Target, the bacterial ATP synthase epsilon chain: MVTQFNFELVSPEEKLISESAFQVTIPGQEGDVGVRAGHMSLVISMRPGVVTIQREENSVAEKIFIAGGFADIGQDHVTVLAEEAIPVANLSREKLEAELRDLEDDIKMADNDADIARIQNKKALVGVMLLSLAA

Starting minibinder: VSIPEIVLGAARPTRRVLKRALKNANAEDKPKLEALLKRFKKVAKKAFGIEDVPDSFEISEPMKKMSDEELKELVRELIKITKEVIDIVQASQ

Predicted complex (target, then binder):
Amino acid sequence: MVTQFNFELVSPEEKLISESAFQVTIPGQEGDVGVRAGHMSLVISMRPGVVTIQREENSVAEKIFIAGGFADIGQDHVTVLAEEAIPVANLSREKLEAELRDLEDDIKMADNDADIARIQNKKALVGVMLLSLAA
Amino acid sequence: VSIPEIVLGAARPTRRVLKRALKNANAEDKPKLEALLKRFKKVAKKAFGIEDVPDSFEISEPMKKMSDEELKELVRELIKITKEVIDIVQASQ
């Protein structure tokens, strides 16, 4: 019985990851999708959130924050195309809290709806990163 | 989010990574990256009717006529192009 599949993470700004996995969890727009070998073919959009990668049946899952993107899921592979990908272990609460304060100041100085929307989206991303540290 | 929206959303980072790689390419890599740009333009032509990614968020008329499987193949090709660009860039480091 096949229990491993190929997991790849592709980010324009980050290193390519390509490794064997037992299970991954993908933060899909309509809910988390848990994937093991033999999963049906699926292409999904992802919300900002955490991809978890369990390399072996009884290993600890690695956590990677993604800002959004897309996943191609098949019977023997999962490929994630991420806009931005940061291992949760590399996140700094202090830096994220400082960035959140800067963004709150930026909103006060914004003078059009497009800039306000952009800043609100960035605040939401930073908020999700902070939540991933608390878990 | 519909599959046509996924195609549009995947095309933008693919274009970005191609553009950056071509700007920084050495003489050995440039022909390889230009071949990948040609593959990207074929996907864009099929998806958007132009050889680039439109600025609009609207779903293009060509994509409205495509099956889910055809659209998924465009996403897979965009992902493959991105992976190949990154492989070329990393091999040069």
């Amino acid at each position: 019985m096949v229990t491993q599949f190929n997991f790849e993470l592709v980010s324009p700004e980050e290193k390519l990851i390509s490794e064997s996995a037992f299970q991954v969890t993908i933060p899909g727009q309509e809910g988390d999708v848990g994937v093991r070998a033999g999963h049906m073919s699926l292409v999904i959009s992802m919300r900002p959130g955490v991809v978890t990668i369990q390399r072996e049946e009884n290993s600890v899952a690695e956590k990677i924050f993604i800002a959004g993107g897309f996943a191609d899921i098949g019977q023997d592979h999962v490929t994630v195309l991420a806009e931005e990908a940061i291992p949760v272990a590399n996140l700094s609460r202090e830096k994220l809290e400082a960035e959140l304060r800067d963004l709150e100041d930026d909103i006060k100085m914004a003078d059009n709806d497009a800039d306000i929307a952009r800043i609100q989206n960035k605040k939401a991303l930073v908020g999700v990163m902070l939540l991933s540290l608390a878990a | 989010v519909s599959i046509p929206e996924i195609v549009l959303g995947a095309a933008r980072p693919t274009r970005r990574v191609l553009k950056r790689a071509l700007k920084n390419a050495n003489a050995e890599d440039k022909p390889k990256l230009e071949a990948l740009l040609k593959r990207f333009k074929k996907v864009a032509k099929k998806a958007f009717g132009i050889e680039d990614v439109p600025d609009s968020f609207e779903i293009s008329e060509p994509m409205k006529k495509m099956s889910d499987e055809e659209l998924k193949e465009l996403v897979r090709e965009l992902i493959k192009i991105t992976k190949e660009v990154i492989d070329i860039v990393q091999a040069s480091q």

All structures and binding outcomes here are computed from modelled interfaces rather than measured.

## Candidate 1: I6W and A10M

Q: Binder Ile6 rests on target Val43, Ile44, Ser45 and Phe70, and binder Ala10 also meets Phe70. With I6W and A10M, is affinity lost or gained?

A: Predicted affinity falls sharply, so the starting design remains the running best. No reliable bound structure emerges, perhaps because helix 1 lies too close to the target for the added bulk.

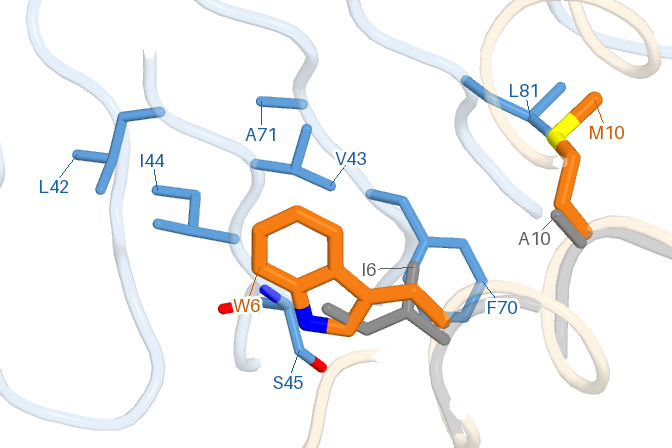
I6W and A10M overlaid on the earlier pose near target Val43, Ile44 and Phe70, with old side chains gray, new ones orange and target residues blue. These views use one predicted model apiece and draw its polar contacts as dashes; the text counts only contacts that most of the models share.

## Candidate 2: P13L

Q: Binder Pro13, in helix 1, only grazes target Pro12, Leu81 and Glu83. Would I regret ordering P13L?

A: No, predicted binding improves, and the swap is carried forward. Leu13 settles against target Phe70, Leu81 and Glu83. Elsewhere, binder Val1 gains a backbone hydrogen bond to target Glu30, and binder Ile86 reaches target Val10 and Pro12. Leucine probably fills this largely hydrophobic patch better and suits a helix more than proline does.

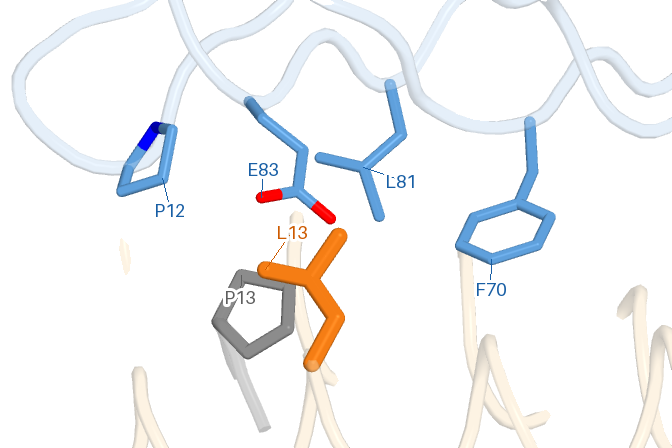
P13L beside target Pro12, Phe70, Leu81 and Glu83.

## Candidate 3: I79L

Q: Binder Ile79, in helix 4, lightly brushes target Asp72 and Thr79. Is it true that I79L leaves binding unaffected?

A: No, predicted binding drops steeply, and Ile79 stays. The binder can no longer be placed with confidence. Side-chain branching may matter, but such light contacts do not explain so large a loss.

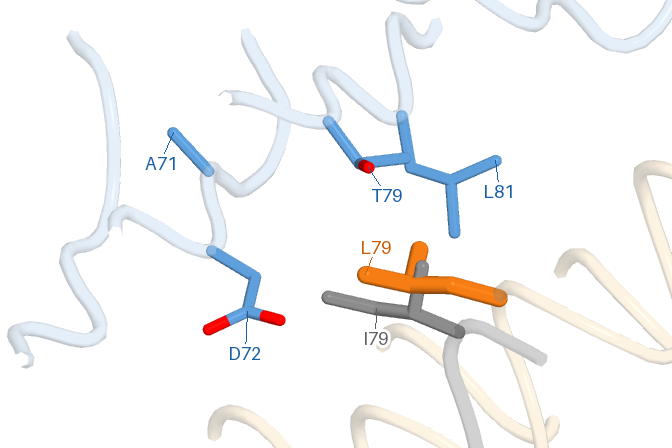
I79L beside target Asp72, Thr79 and Leu81.

## Candidate 4: R76Y and I86Y

Q: On binder helix 4, Arg76 hydrogen-bonds to target Ser41 and forms a salt bridge with target Asp72, while Ile86 covers target Val10 and Pro12. Is binding worse or better with R76Y and I86Y?

A: Far worse, by prediction, and neither swap is kept. The bound arrangement is uncertain. Losing the charge pair, crowding by the rings, or both could be responsible.

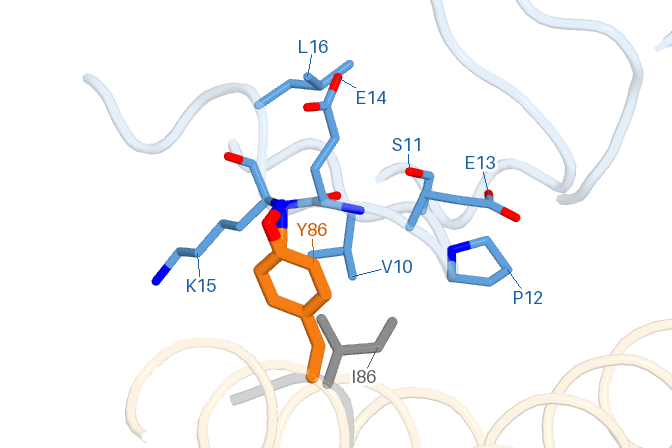
I86Y beside target Val10, Ser11 and Pro12.

## Candidate 5: I79Y and K83L

Q: Binder Ile79 skims target Asp72 and Thr79. A turn along, binder Lys83 pairs with target Glu8 and leans on Val10. How do I79Y and K83L affect the bound state?

A: The modelled bound state is strongly destabilised, and both are dropped. No dependable interface remains. Since even leucine fares badly at position 79, tyrosine is a plausible cause, though the effects are not separated.

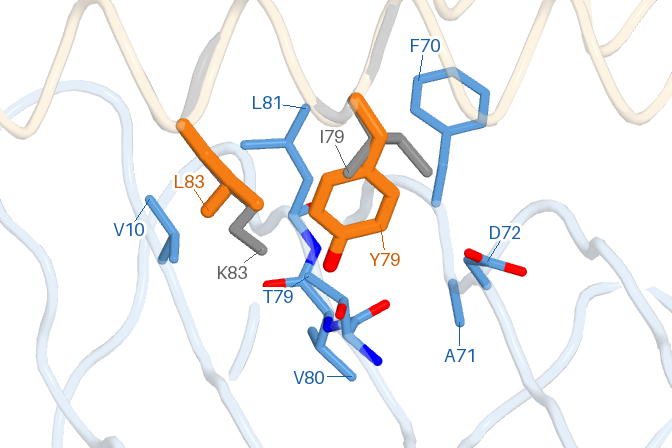
I79Y and K83L overlaid on the earlier pose near target Val10, Asp72 and Thr79.

## Candidate 6: R20F and K83E

Q: Binder Arg20, in helix 1, forms a salt bridge with target Glu13, as binder Lys83 does with target Glu8. R20F with K83E: keep or toss?

A: Toss; predicted binding worsens greatly, with no convincing complex. Both swaps remove a positive partner for an acidic residue, and the binder's new glutamate may also repel target Glu8.

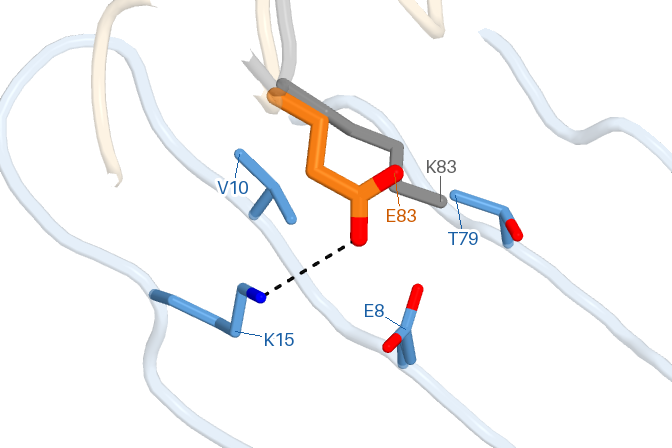
K83E beside target Glu8, Val10 and Lys15.

## Candidate 7: R76G

Q: Binder Arg76 makes polar links to target Ser41 and Asp72. Does R76G lose or gain affinity relative to the running best?

A: It loses a great deal of predicted affinity, so Arg76 stays. The binder's placement becomes unclear. Glycine cannot make the salt bridge or the side-chain hydrogen bond, and its flexibility may also loosen helix 4.

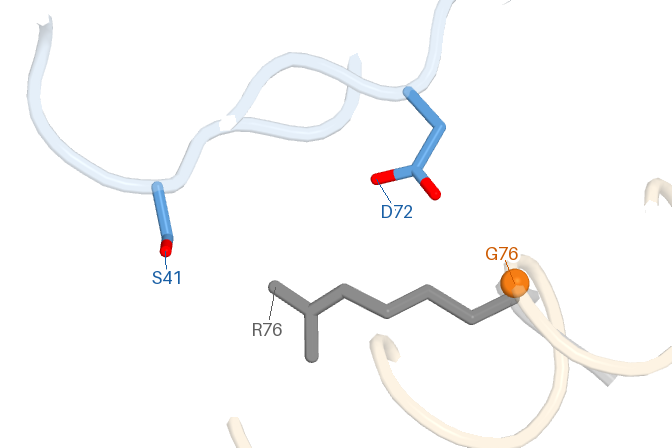
R76G beside target Ser41 and Asp72.

## Candidate 8: L13M and Q90F

Q: Binder Leu13 sits against target Phe70, Leu81 and Glu83, and binder Gln90, in helix 4, touches target Lys15. Would I regret ordering L13M with Q90F?

A: No, predicted binding improves, and both join the running best. Met13 keeps leucine's partners and adds target Pro12, while Phe90 lies across target Pro12, Glu14 and Lys15. Binder Arg76 also gains target Val43, and binder Ile86 gains target Ser11. A flexible methionine and a broad ring may bury more surface around Pro12, but neither can be credited alone.

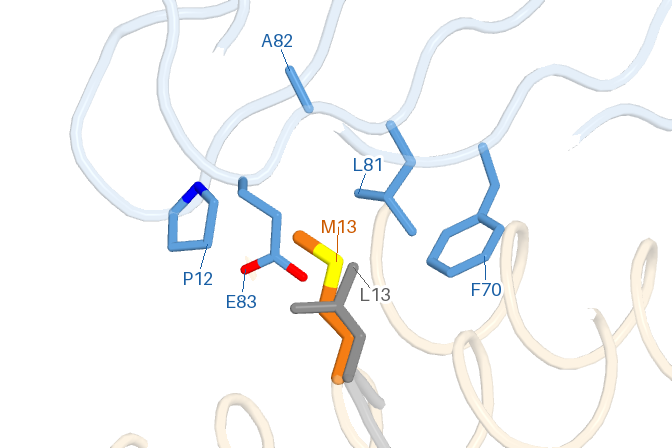
L13M beside target Pro12, Phe70, Leu81 and Glu83.

## Candidate 9: K83W and F90E

Q: Binder Lys83 engages target Glu8 and Val10, and binder Phe90 covers target Pro12, Glu14 and Lys15. Is it true that K83W with F90E leaves binding unaffected?

A: No, computed binding falls heavily, and both are discarded. No trustworthy pose is found. Tryptophan may be too bulky, while glutamate gives up the ring's packing and could repel target Glu14.

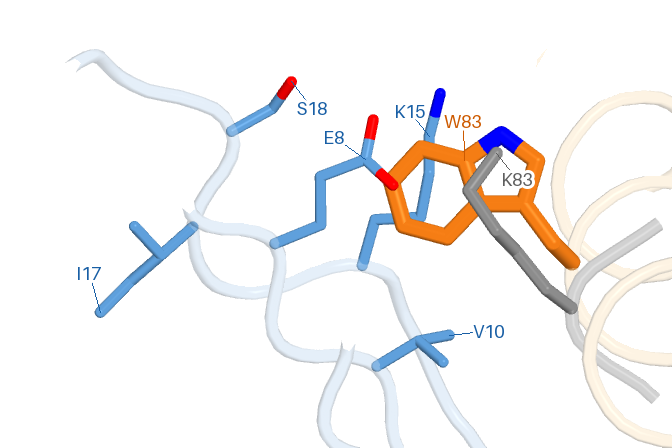
K83W beside target Glu8, Val10 and Lys15.

## Candidate 10: M13W

Q: Binder Met13 nestles among target Pro12, Phe70, Leu81 and Glu83. Is binding worse or better with M13W?

A: Worse in the prediction, so Met13 stays. Trp13 keeps those partners and adds target Gly69 and Ala82, so the contacts alone do not explain the loss. A large, rigid ring may fit less comfortably despite touching more.

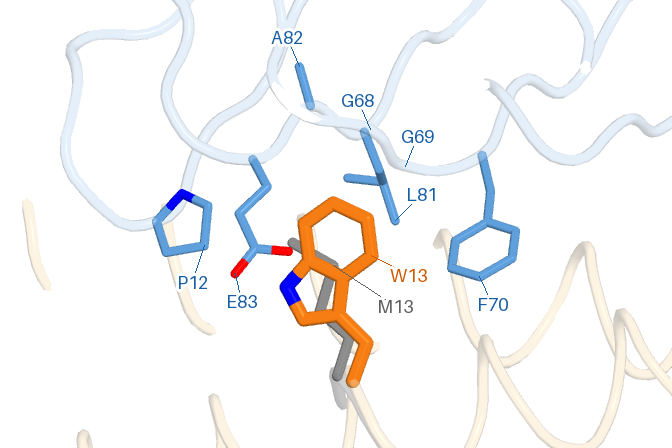
M13W beside target Pro12, Gly69, Phe70 and Leu81.

## Candidate 11: V75Y and I86L

Q: On binder helix 4, Val75 meets target Val43, and Ile86 meets target Ser11 and Pro12. What do V75Y and I86L do to the bound state?

A: They greatly destabilise it in the model, and neither is retained. The interface is poorly defined. Tyrosine might crowd target Val43, or leucine might have an unsuitable shape.

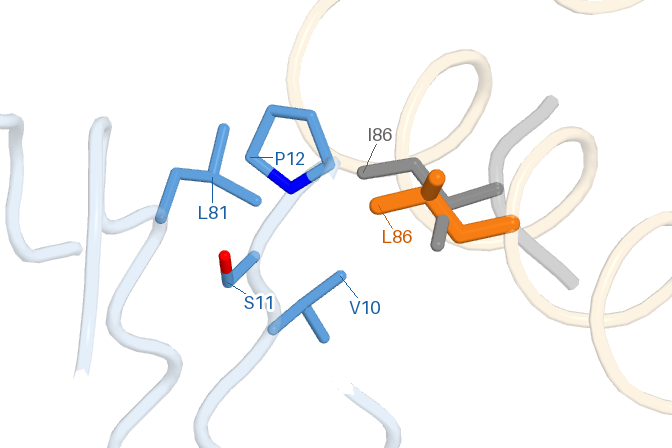
I86L beside target Val10, Ser11 and Pro12.

## Candidate 12: F90Y

Q: Binder Phe90 rests on target Pro12, Glu14 and Lys15. F90Y: keep or toss?

A: Either; predicted binding is about the same, and the running best retains Phe90. Tyr90 still lies against target Glu14 and Lys15 and now hydrogen-bonds to their backbone, but loses Pro12. The polar gain may simply offset the lost packing.

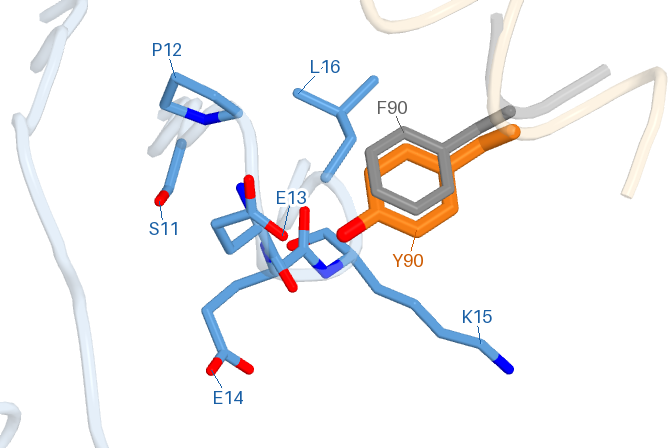
F90Y beside target Pro12, Glu14 and Lys15.

## Candidate 13: I86L

Q: Binder Ile86 contacts target Ser11 and Pro12. Does I86L alone lose or gain affinity?

A: Neither; predicted affinity holds roughly level, and Ile86 stays. Leu86 meets target Val10 and Pro12, while binder Lys83 loses its contact with Val10. Leucine seems an adequate hydrophobic substitute, which points to V75Y as the likely problem in candidate 11.

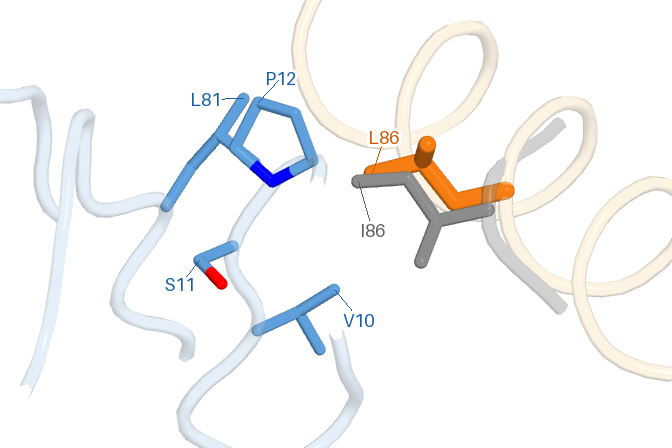
I86L beside target Val10, Ser11, Pro12 and Leu81.

## Candidate 14: A10I and K83F

Q: Binder Ala10 abuts target Phe70, and binder Lys83 pairs with target Glu8 while touching Val10. Would I regret ordering A10I with K83F?

A: Probably; predicted binding gets much worse, and both are left behind. No clear binding mode appears. Isoleucine may overfill the space beside Phe70, or phenylalanine may fit poorly where lysine sat.

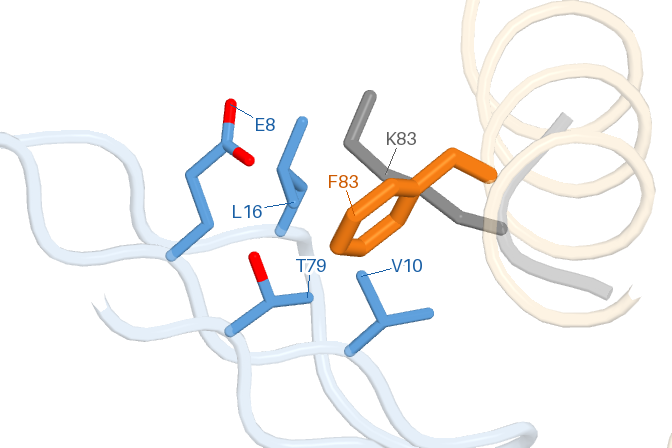
K83F beside target Glu8, Val10 and Thr79.

## Candidate 15: G9Y and A10W

Q: On binder helix 1, Gly9 just reaches target Phe70, and Ala10 presses against it. Is it true that G9Y with A10W leaves binding unaffected?

A: No, binding is expected to drop sharply, and the running best stands. The model cannot settle on a complex. Large rings here probably hold the helix away from Phe70, though either swap could be responsible.

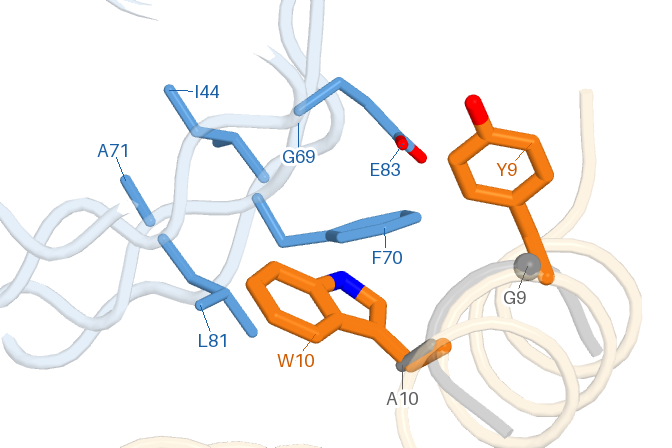
G9Y and A10W overlaid on the earlier pose near target Ile44, Phe70 and Leu81.

## Candidate 16: K72A and K83V

Q: On binder helix 4, Lys72 leans on target Val43, while Lys83 touches target Val10 and forms a salt bridge with Glu8. Is binding worse or better with K72A and K83V?

A: Better, by prediction, and both are carried forward. Ala72 still meets Val43, and Val83 meets Val10. The Glu8 salt bridge disappears, as does binder Arg76's hydrogen bond to target Ser41, so the contacts do not readily explain the gain. Compact nonpolar side chains may be less costly to bury than lysines, but each swap's share is unknown.

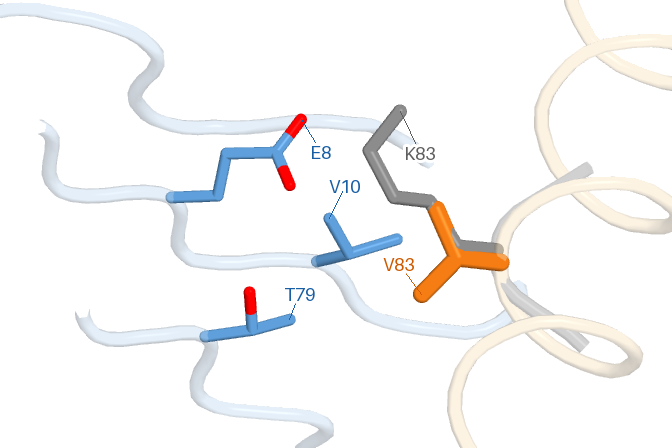
K83V beside target Glu8, Val10 and Thr79.

## Candidate 17: R76F and V83H

Q: Binder Arg76 lies against target Val43 and pairs with Asp72, and binder Val83 touches target Val10. How do R76F and V83H affect the bound state?

A: The computed bound state is severely destabilised, so neither is adopted. No credible docking remains. Losing the Asp72 salt bridge would fit the other Arg76 swaps, although polar histidine may also suit Val10 poorly.

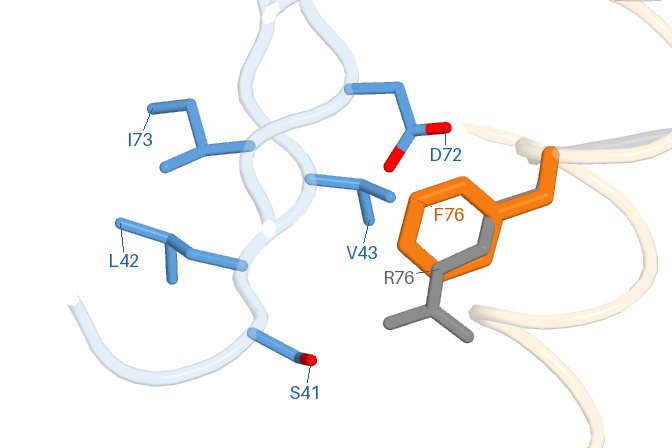
R76F overlaid on the earlier pose near target Ser41, Val43 and Asp72.

## Candidate 18: G9P and I86V

Q: Binder Gly9 grazes target Phe70, and binder Ile86 spans target Val10, Ser11 and Pro12. G9P with I86V: keep or toss?

A: Either; predicted binding is essentially unchanged, and the running best stands. Binder Pro9 rests on Phe70, Val86 trades target Ser11 for Glu14, and binder Ile79 loses target Asp72. Small gains and losses may cancel.

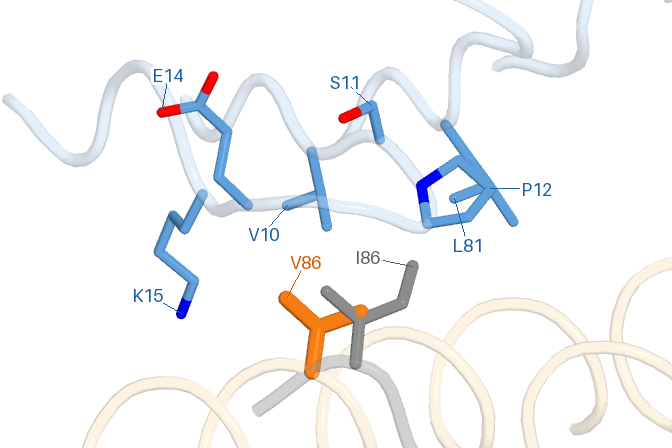
I86V beside target Val10, Pro12 and Glu14.

## The overall best

Candidate 16 is the overall best. It differs from the start by P13M, K72A, K83V and Q90F, and is predicted to bind far better.

Its sequence: VSIPEIVLGAARMTRRVLKRALKNANAEDKPKLEALLKRFKKVAKKAFGIEDVPDSFEISEPMKKMSDEELAELVRELIKITVEVIDIVFASQ

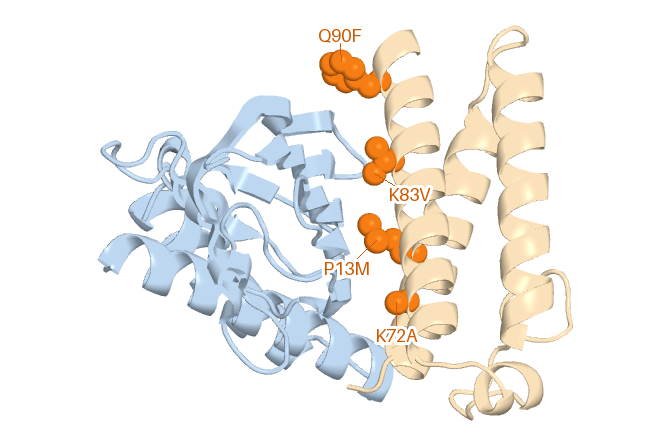
The whole final complex, with the target pale blue, the binder pale orange and the side chains that differ from the start as orange spheres.

## What this target wants from a binder

The predictions favor a closely fitted, mostly hydrophobic face on binder helices 1 and 4. On helix 1, Ile6 and a small Ala10 sit against target Phe70. Position 13 does best with a medium-sized nonpolar side chain, such as methionine or leucine, reaching target Phe70 and Leu81.

On helix 4, they favor Arg76 paired with target Asp72, isoleucine at 79, and compact nonpolar residues at 72 and 75 by target Val43 and at 83 by target Val10. Position 86 accepts isoleucine, leucine or, alongside G9P, valine. Phenylalanine and tyrosine serve about equally at 90, near target Glu14.

The predictions argue against replacing binder Arg76 or Ile79, placing tryptophan at 13 and, by inference, placing tyrosine at 75. Large side chains at 6, 9, 10 and 83, phenylalanine at 20, and glutamate at 83 or 90 also look risky, though that evidence comes only from paired swaps.